A phenylalanine on a strand of proteasome assembly chaperone 3, from Entelegynae spiders, sits where two helices of an 87-residue minibinder meet this target. All structures and effects on binding here are computed, not measured.

Target sequence: MKDIEQRWDISSKTGKGVVGGRCTEIAVTEFRNKYFIIITDCGKIGSMVQVQMENSSGETICNSKVLFGIDKPEVLAVASSLAEICKFRKTVVFGLSLKLYSGQTVKELKDLLIEVIGAEQST

Starting binder: MSSRKDELIKEVAEILDDLSDELQDDILELVIILFDALAGVPEISPEAEKAVAKALRGVFKNYGNSDDADKKIKKIIKALKKIVKQQ

This is the structural model for those sequences.
């Protein structure tokens, strides 16, 4: 007999805020084996970035790479920083498209992302 | 690479046959990511379907392509649902 409560349900949460002076949307979808996080101020997926969190020698190490799209160090830095700050326990795949990638961008995105993750989702 | 994964890739490549090589490659890579993400999932919820559609549409927008994008996205999601149903 199938146990209804042992199914893994995909959850998705969204939110909007101002990042770098631009209206920015975040969508966080949790799958069984990864998070899928879209962050865009223009509706595009400019870069798809995978971040894997690994614990090696007592350190948490982010292994990140651009899967496709714009391949710039600042994109990887923003993705890695967000994953580390939010302490995701699964691989994170980011879809990122922002006008500006900076340390201030990370601070503003962190606040918005934490707010989105903590938001209740209508089901 | 599983046989269901290969089947999905072939079906999606056919849907995308009239698009540039770069757009095809990016959509296919996203489809592979989604195939992996959907492992062990019994069905695609409406919320997840919406998120998948948003991601696919975002990739089409990278190339300024909106011609028939919604039709292709619906077909890709249908292919993903078929794969999920088979597992």
């Amino acid at each position: 007999m199938k146990d209804i409560e042992q199914r893994w349900d995909i959850s998705s949460k969204t939110g909007k805020g101002v990042v770098g002076g631009r209206c920015t949307e975040i969508a966080v979808t949790e799958f069984r084996n990864k998070y899928f996080i879209i962050i865009t101020d223009c509706g595009k997926i400019g870069s798809m970035v995978q971040v894997q969190m690994e614990n090696s020698s007592g350190e948490t190490i982010c292994n990140s790479k651009v899967l496709f799209g714009i391949d710039k160090p600042e994109v990887l830095a923003v993705a890695s920083s967000l994953a580390e700050i939010c302490k995701f326990r699964k691989t994170v795949v980011f879809g990122l498209s922002l006008k500006l990638y900076s340390g201030q961008t990370v601070k503003e995105l962190k606040d918005l992302l934490i707010e989105v993750i903590g938001a209740e989702q209508s089901t | 690479m599983s046989s269901r994964k290969d089947e999905l890739i072939k079906e999606v490549a056919e849907i995308l046959d009239d698009l540039s090589d770069e757009l095809q490659d990016d959509i296919l890579e996203l489809v592979i990511i989604l195939f992996d993400a959907l492992a062990g999932v019994p069905e695609i919820s409406p919320e997840a379907e919406k998120a998948v559609a948003k991601a696919l549409r975002g990739v089409f927008k990278n190339y300024g392509n909106s011609d028939d994008a919604d039709k292709k996205i619906k077909k890709i999601i249908k292919a993903l649902k078929k794969i999920v149903k088979q597992q």

Binder helix 2 lies against that residue, Phe68, and the target's Leu67, Phe36 and Phe31. The following loop touches target Ile10, and helix 3 reaches target Glu25 and Ile45. Each design mutates the parent sequence, the best binder so far.

With Glu29Asp, Leu38His and Val41Thr, is binding tightened or loosened?

Prediction: Greatly loosened, by the look of it. The shorter Asp29 in helix 2 keeps target Phe68 but loses Leu67. His38 still meets target Phe31, while Thr41 in the loop only grazes Ile10. Binder Asp36 also loses its salt bridge to target Lys34. Weaker nonpolar packing may be responsible.

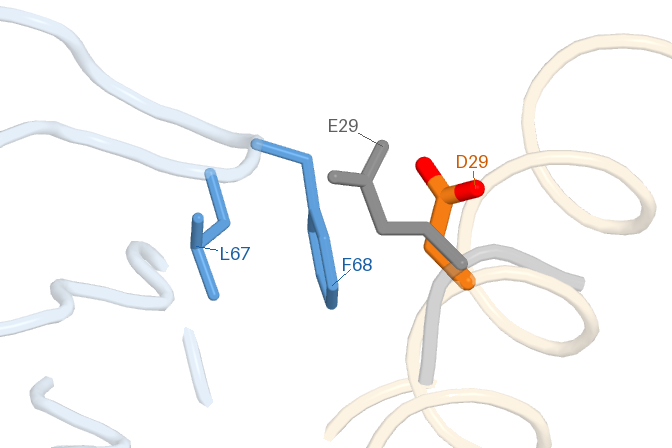
Glu29Asp beside target Leu67 and Phe68, with the old side chain gray, the new orange and target residues blue. Each close-up shows one of several predicted models, with close polar atoms joined by dashes; a bond that most other predictions lack is treated as absent in the text.

True or false: the Ala51Ser, Asn62Leu variant binds less tightly than the parent sequence.

Prediction: True, far less tightly. In helix 3, Ala51 packs against target Thr29 and Asn62 hydrogen-bonds to the Ile45 backbone. Leucine's side chain cannot make that bond, but the variant has no reliable placement, leaving the cause open.

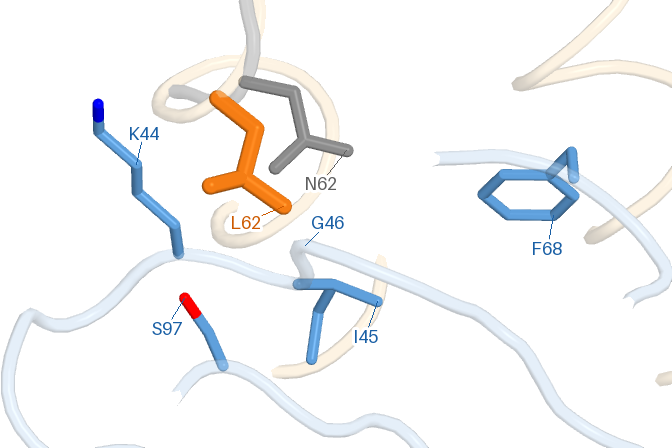
Asn62Leu, overlaid on the parent's pose, near target Lys44, Ile45 and Gly46.

Would you expect Glu29Arg with Gly40Asn to loosen the binder's hold?

Prediction: Yes, it loosens. Arg29 keeps target Phe68 and trades packing on Leu67 for a hydrogen bond to its backbone. In the loop, Asn40 adds a backbone bond to target Arg32, while binder Pro42 leaves Arg7. The new bonds apparently fail to compensate.

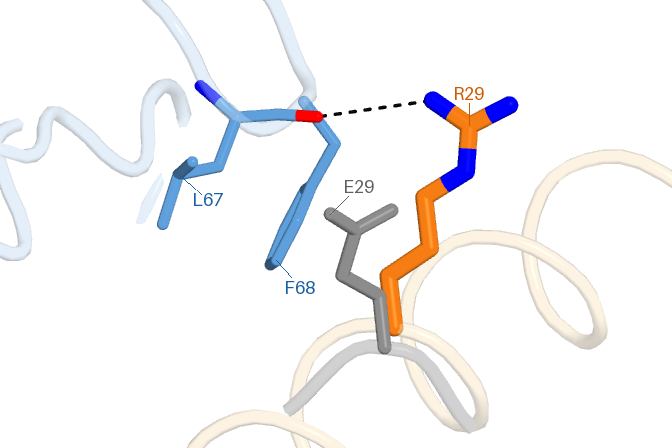
Glu29Arg beside target Leu67 and Phe68.

What is the net effect of Val41Leu and Asn62Leu on binding?

Prediction: A large net loss. Leu41 preserves the contact with target Ile10, though binder Pro42 loses Arg7. Leu62 touches target Gly46 but gives up both the hydrogen bond and the packing with Ile45, plausibly a poor exchange.

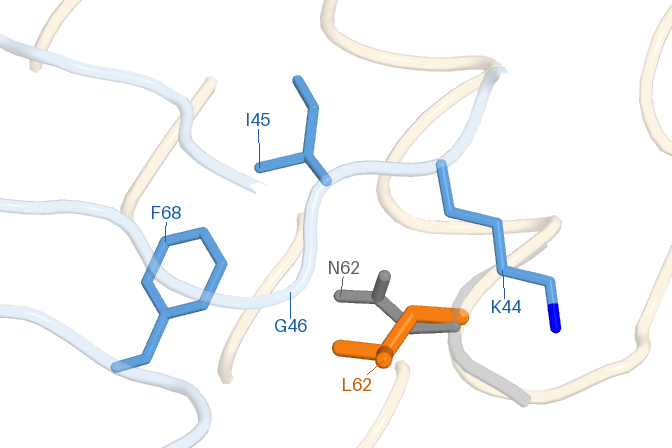
Asn62Leu near target Ile45 and Gly46.

Does Val59Met tighten or loosen binding?

Prediction: It appears to loosen it. Met59 in helix 3 retains valine's contact with target Phe68 and adds Ile45, so the contacts alone do not explain the decline.

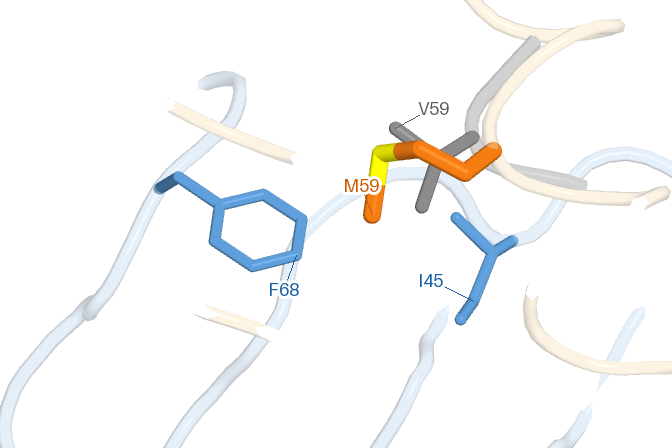
Val59Met with target Ile45 and Phe68.

True or false: Leu30Tyr with Ala37Leu weakens binding.

Prediction: True, severely, and the binder finds no convincing position. In the parent's helix 2, Leu30 lies against target Phe36 and Phe68, and Ala37 against Phe31 and Lys34. Both replacements are larger and may crowd these surfaces.

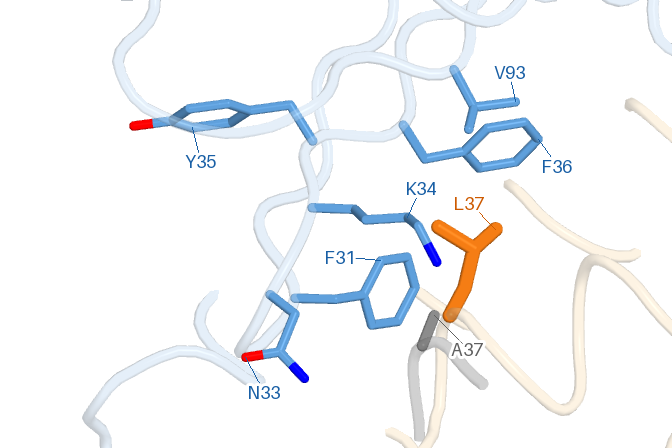
Ala37Leu near target Phe31, Lys34 and Phe36.

Would you expect Leu30Glu, Val59Ser and Lys61Ala to loosen the hold?

Prediction: Yes, sharply, leaving the complex's arrangement uncertain. Binder Leu30 and Val59 both cover target Phe68, and charged or polar replacements probably suit that ring poorly. Ala61 also removes most of a side chain that rests on target Lys44.

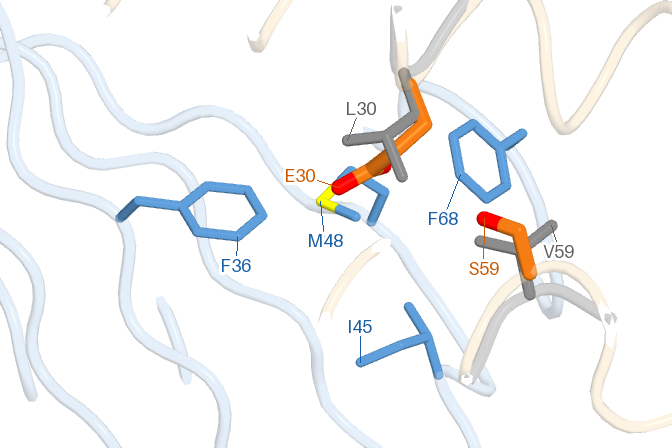
Leu30Glu and Val59Ser, overlaid on the parent's pose, near target Phe36 and Phe68.

What is the net effect of Leu30Phe alone?

Prediction: A net loss in binding. The ring keeps target Phe36 and Phe68 and reaches Met48, but binder Pro42, Lys54 and Lys61 lose their packing on Arg7, Ile38 and Lys44, respectively. Extra bulk here may disturb the fit elsewhere.

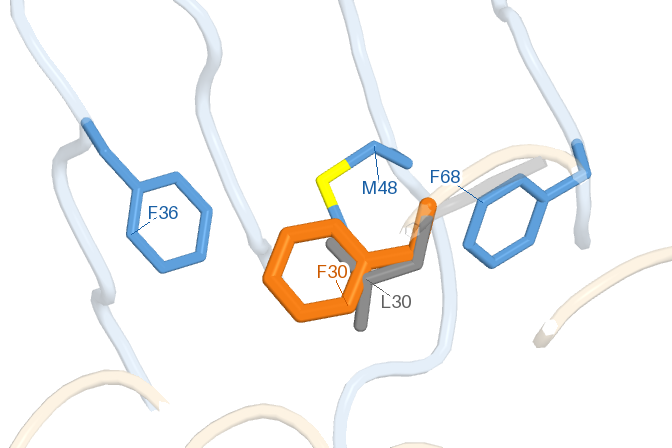
Leu30Phe among target Phe36, Met48 and Phe68.

With Lys54Glu and Gly58Ala, is binding tightened or loosened?

Prediction: Much loosened, it seems. Lys54 in helix 3 forms a salt bridge with target Glu25 and packs on Ile38; glutamate makes no lasting contact, probably being repelled by Glu25. Ala58 touches target Lys44 and Ile45 but loses glycine's backbone hydrogen bond to Ile45.

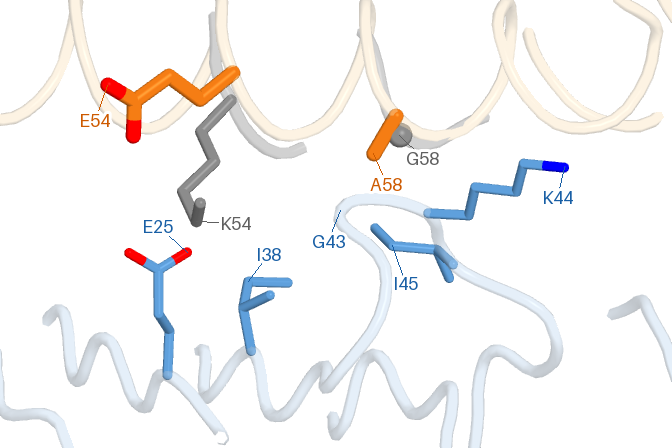
Lys54Glu and Gly58Ala near target Glu25, Ile38, Lys44 and Ile45.

True or false: the Ala37Ile variant binds less tightly than its parent.

Prediction: True. Ile37 adds target Phe36 to alanine's partners, Phe31 and Lys34. Despite other gains, the binder loses the Asp36 salt bridge and its contacts from Glu29 to Leu67 and Val41 to Ile10. A branched side chain may be too bulky here.

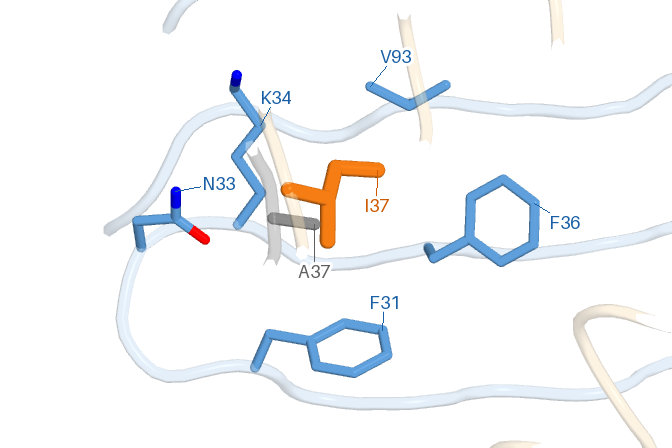
Ala37Ile against target Phe31, Lys34 and Phe36.

Would you expect Ile33Tyr with Lys61Arg to loosen the hold?

Prediction: Yes, considerably. Position 33 in helix 2 leaves target Leu67 for Lys34, Phe36 and Val93, and hydrogen-bonds to the Tyr35 backbone. The binder shifts, perhaps to accommodate the ring, and loses the Asp36 salt bridge. Arg61 merely brushes target Lys44.

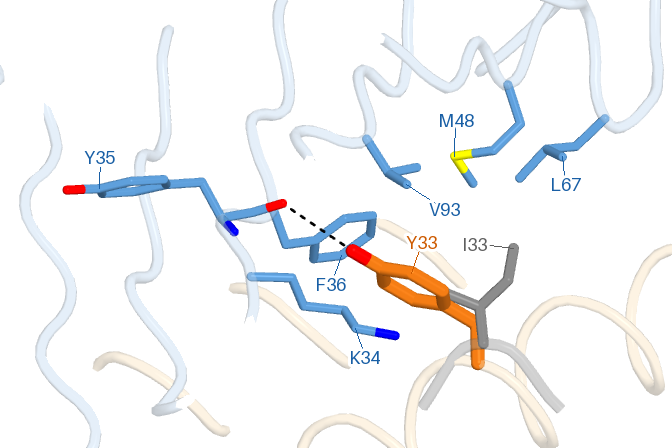
Ile33Tyr near target Lys34, Tyr35, Phe36 and Val93.

What is the net effect of Ile33Val with Asn62Met?

Prediction: A net gain in binding. The smaller Val33 meets target Val93 instead of Leu67. Met62 gives up asparagine's hydrogen bond but lies along target Lys44, Ile45 and Gly46, perhaps because it is more flexible than leucine. Either mutation could supply the gain, and both enter the parent sequence.

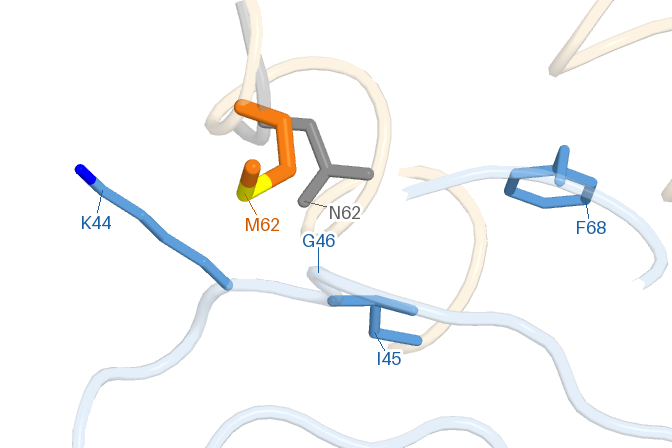
Asn62Met along target Lys44, Ile45 and Gly46.

Do Glu29Ile and Ala51Asn tighten or loosen binding?

Prediction: They loosen it greatly, and no dependable complex emerges. In the parent, Glu29 rests on target Phe68, while Ala51 lightly touches Ser12, Thr29 and Ile38. Asparagine may be too large or polar there, but the two mutations cannot be separated.

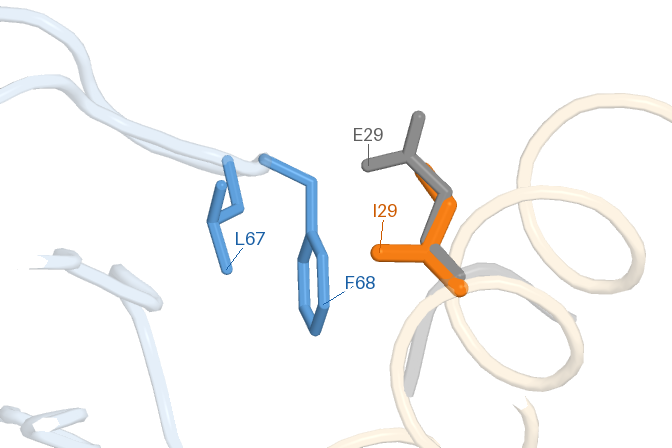
Glu29Ile, overlaid on the parent's pose, beside target Leu67 and Phe68.

True or false: Ala37Gly weakens binding.

Prediction: False; the variant binds more tightly and becomes the parent sequence. Gly37 only skims target residues Phe31 to Lys34, and binder Leu38 loses Phe31. However, binder Val33 gains a backbone hydrogen bond to target Lys34, and Leu34 packs on Phe36. Removing the methyl group may let helix 2 settle closer.

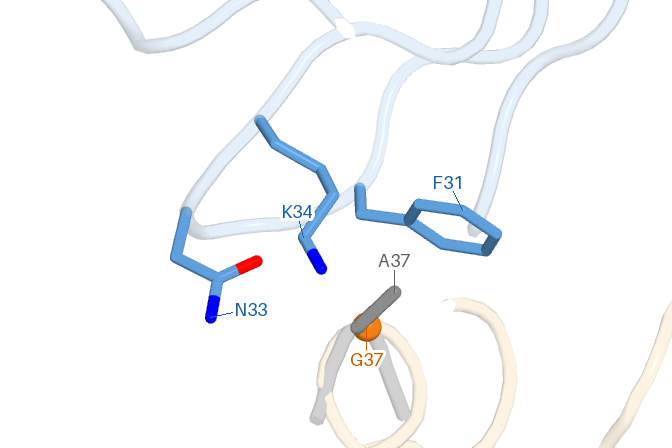
Ala37Gly beside target Phe31, Asn33 and Lys34.

Would you expect Ala48Tyr with Met62Gln to loosen the hold?

Prediction: Yes, it loosens. Tyr48 in helix 3 extends from target Ile10 to Thr29 and Phe31. Gln62 hydrogen-bonds to the target's Gly46 backbone but loses Lys44, and binder Lys54 leaves Ile38. With gains and losses mixed, the contacts offer no clear explanation.

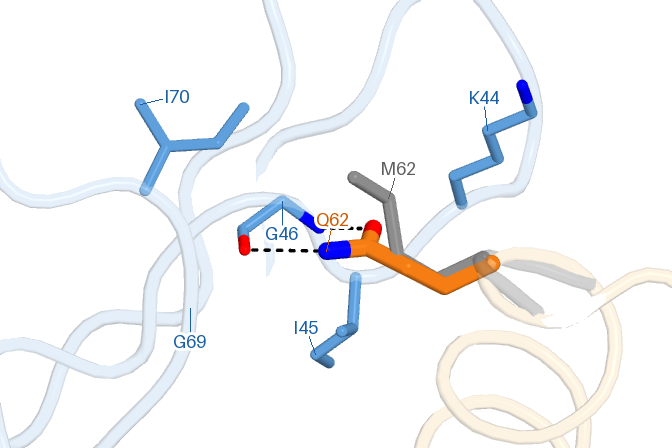
Met62Gln near target Lys44, Ile45 and Gly46.

What is the net effect of Asp26Thr with Ala55Gln?

Prediction: A large net loss in binding, with no trustworthy placement. Asp26 in helix 2 touches target Phe68, and Ala55 in helix 3 fits against Phe36 and Ile38. That nonpolar patch may not tolerate a long, polar glutamine.

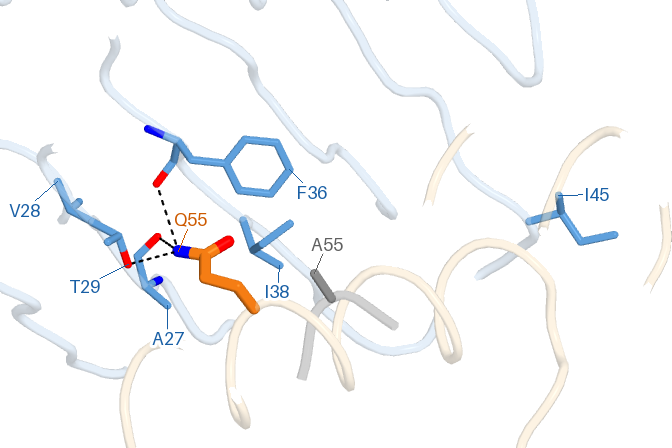
Ala55Gln near target Phe36 and Ile38.

With Val41Glu, is binding tightened or loosened?

Prediction: Strongly loosened, by the look of it. Glu41 still touches target Ile10 and adds Trp8, while binder Ala55 loses Ile38. Placing a charge against these hydrophobic side chains is probably costly.

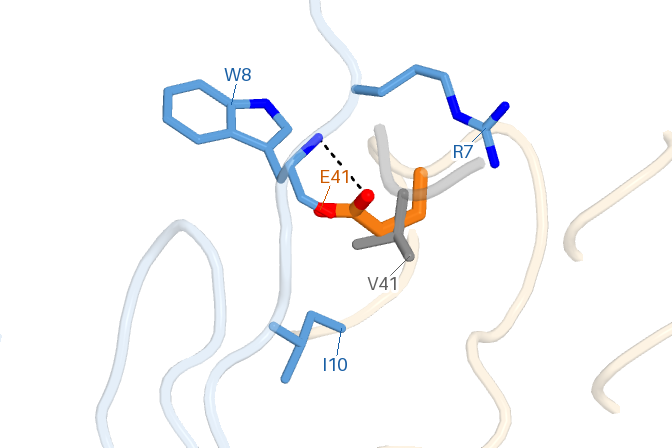
Val41Glu beside target Trp8 and Ile10.

True or false: Val41Met with Gly58Leu weakens binding.

Prediction: True, by a wide margin. Met41 keeps target Ile10, but Leu58 packs on Gly95 and Ser97 and loses the backbone bond to Ile45. Binder Val33 also loses its bond to target Lys34, suggesting a disturbance across both helices.

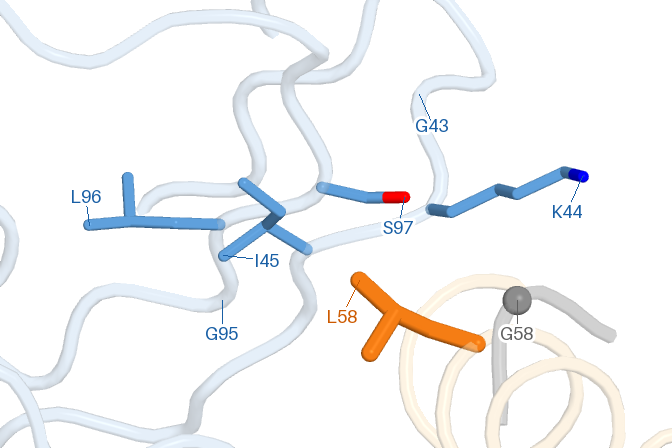
Gly58Leu near target Ile45, Gly95 and Ser97.

Would you expect Ala48Val, Gly58Tyr and Lys61Asn to loosen the hold?

Prediction: No, they tighten it, and all three are kept. Unlike alanine and leucine, Tyr58 preserves the backbone bond to target Ile45. It also hydrogen-bonds to Glu25 and packs along Ile38, Thr40 and Gly43 to Ile45, suiting a patch both polar and hydrophobic. Asn61 stays on target Lys44 and bonds to the Gly43 backbone, while Val48 retains Ile10. Tyrosine may contribute most, but no design isolates it.

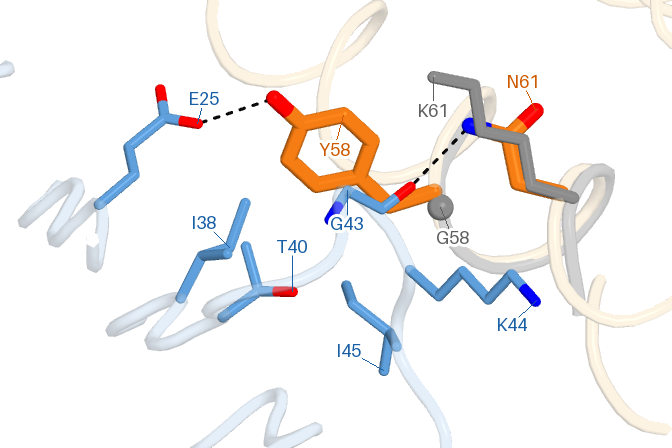
Gly58Tyr and Lys61Asn with target Glu25, Ile38, Thr40, Gly43, Lys44 and Ile45.

This design is the best overall, with a confidently modelled interface and far tighter predicted binding than the start. It carries Ile33Val, Ala37Gly, Ala48Val, Gly58Tyr, Lys61Asn and Asn62Met.

Final binder: MSSRKDELIKEVAEILDDLSDELQDDILELVIVLFDGLAGVPEISPEVEKAVAKALRYVFNMYGNSDDADKKIKKIIKALKKIVKQQ

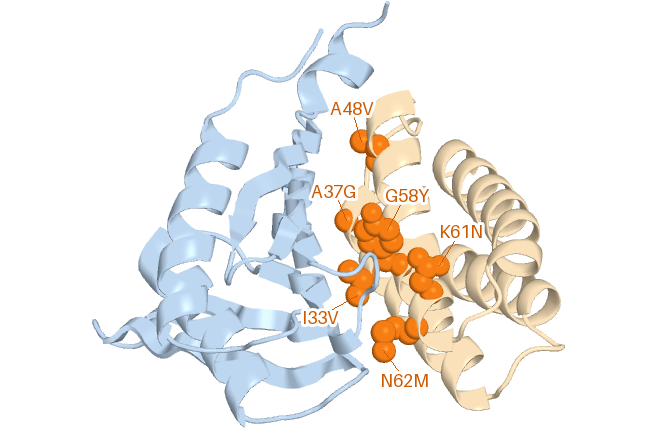
The final complex, with the target pale blue, the binder pale orange and mutated side chains as orange spheres.

Against this target, the predictions favor moderately sized hydrophobic side chains on its Phe36, Phe68, Val93 and Ile10, supplied by binder Leu30, Val33, Leu34, Val41, Val48 and Val59. They favor glycine at binder position 37, where helix 2 approaches the target backbone, and keep alanine at 51 and 55. Around target Glu25 and the Gly43 to Gly46 stretch, the preferred combination is a positive Lys54, an aromatic, hydrogen-bonding Tyr58, a polar Asn61 and a flexible Met62.

The predictions disfavor extra bulk at binder positions 30, 37 and 59 and a negative charge at 41. Less certainly, since other mutations accompany them, they argue against acids at 30 and 54, leucine at 62, and changes at 58 that break the backbone bond to target Ile45. Added contacts alone are no guide, as several designs gain them yet are predicted to bind more weakly.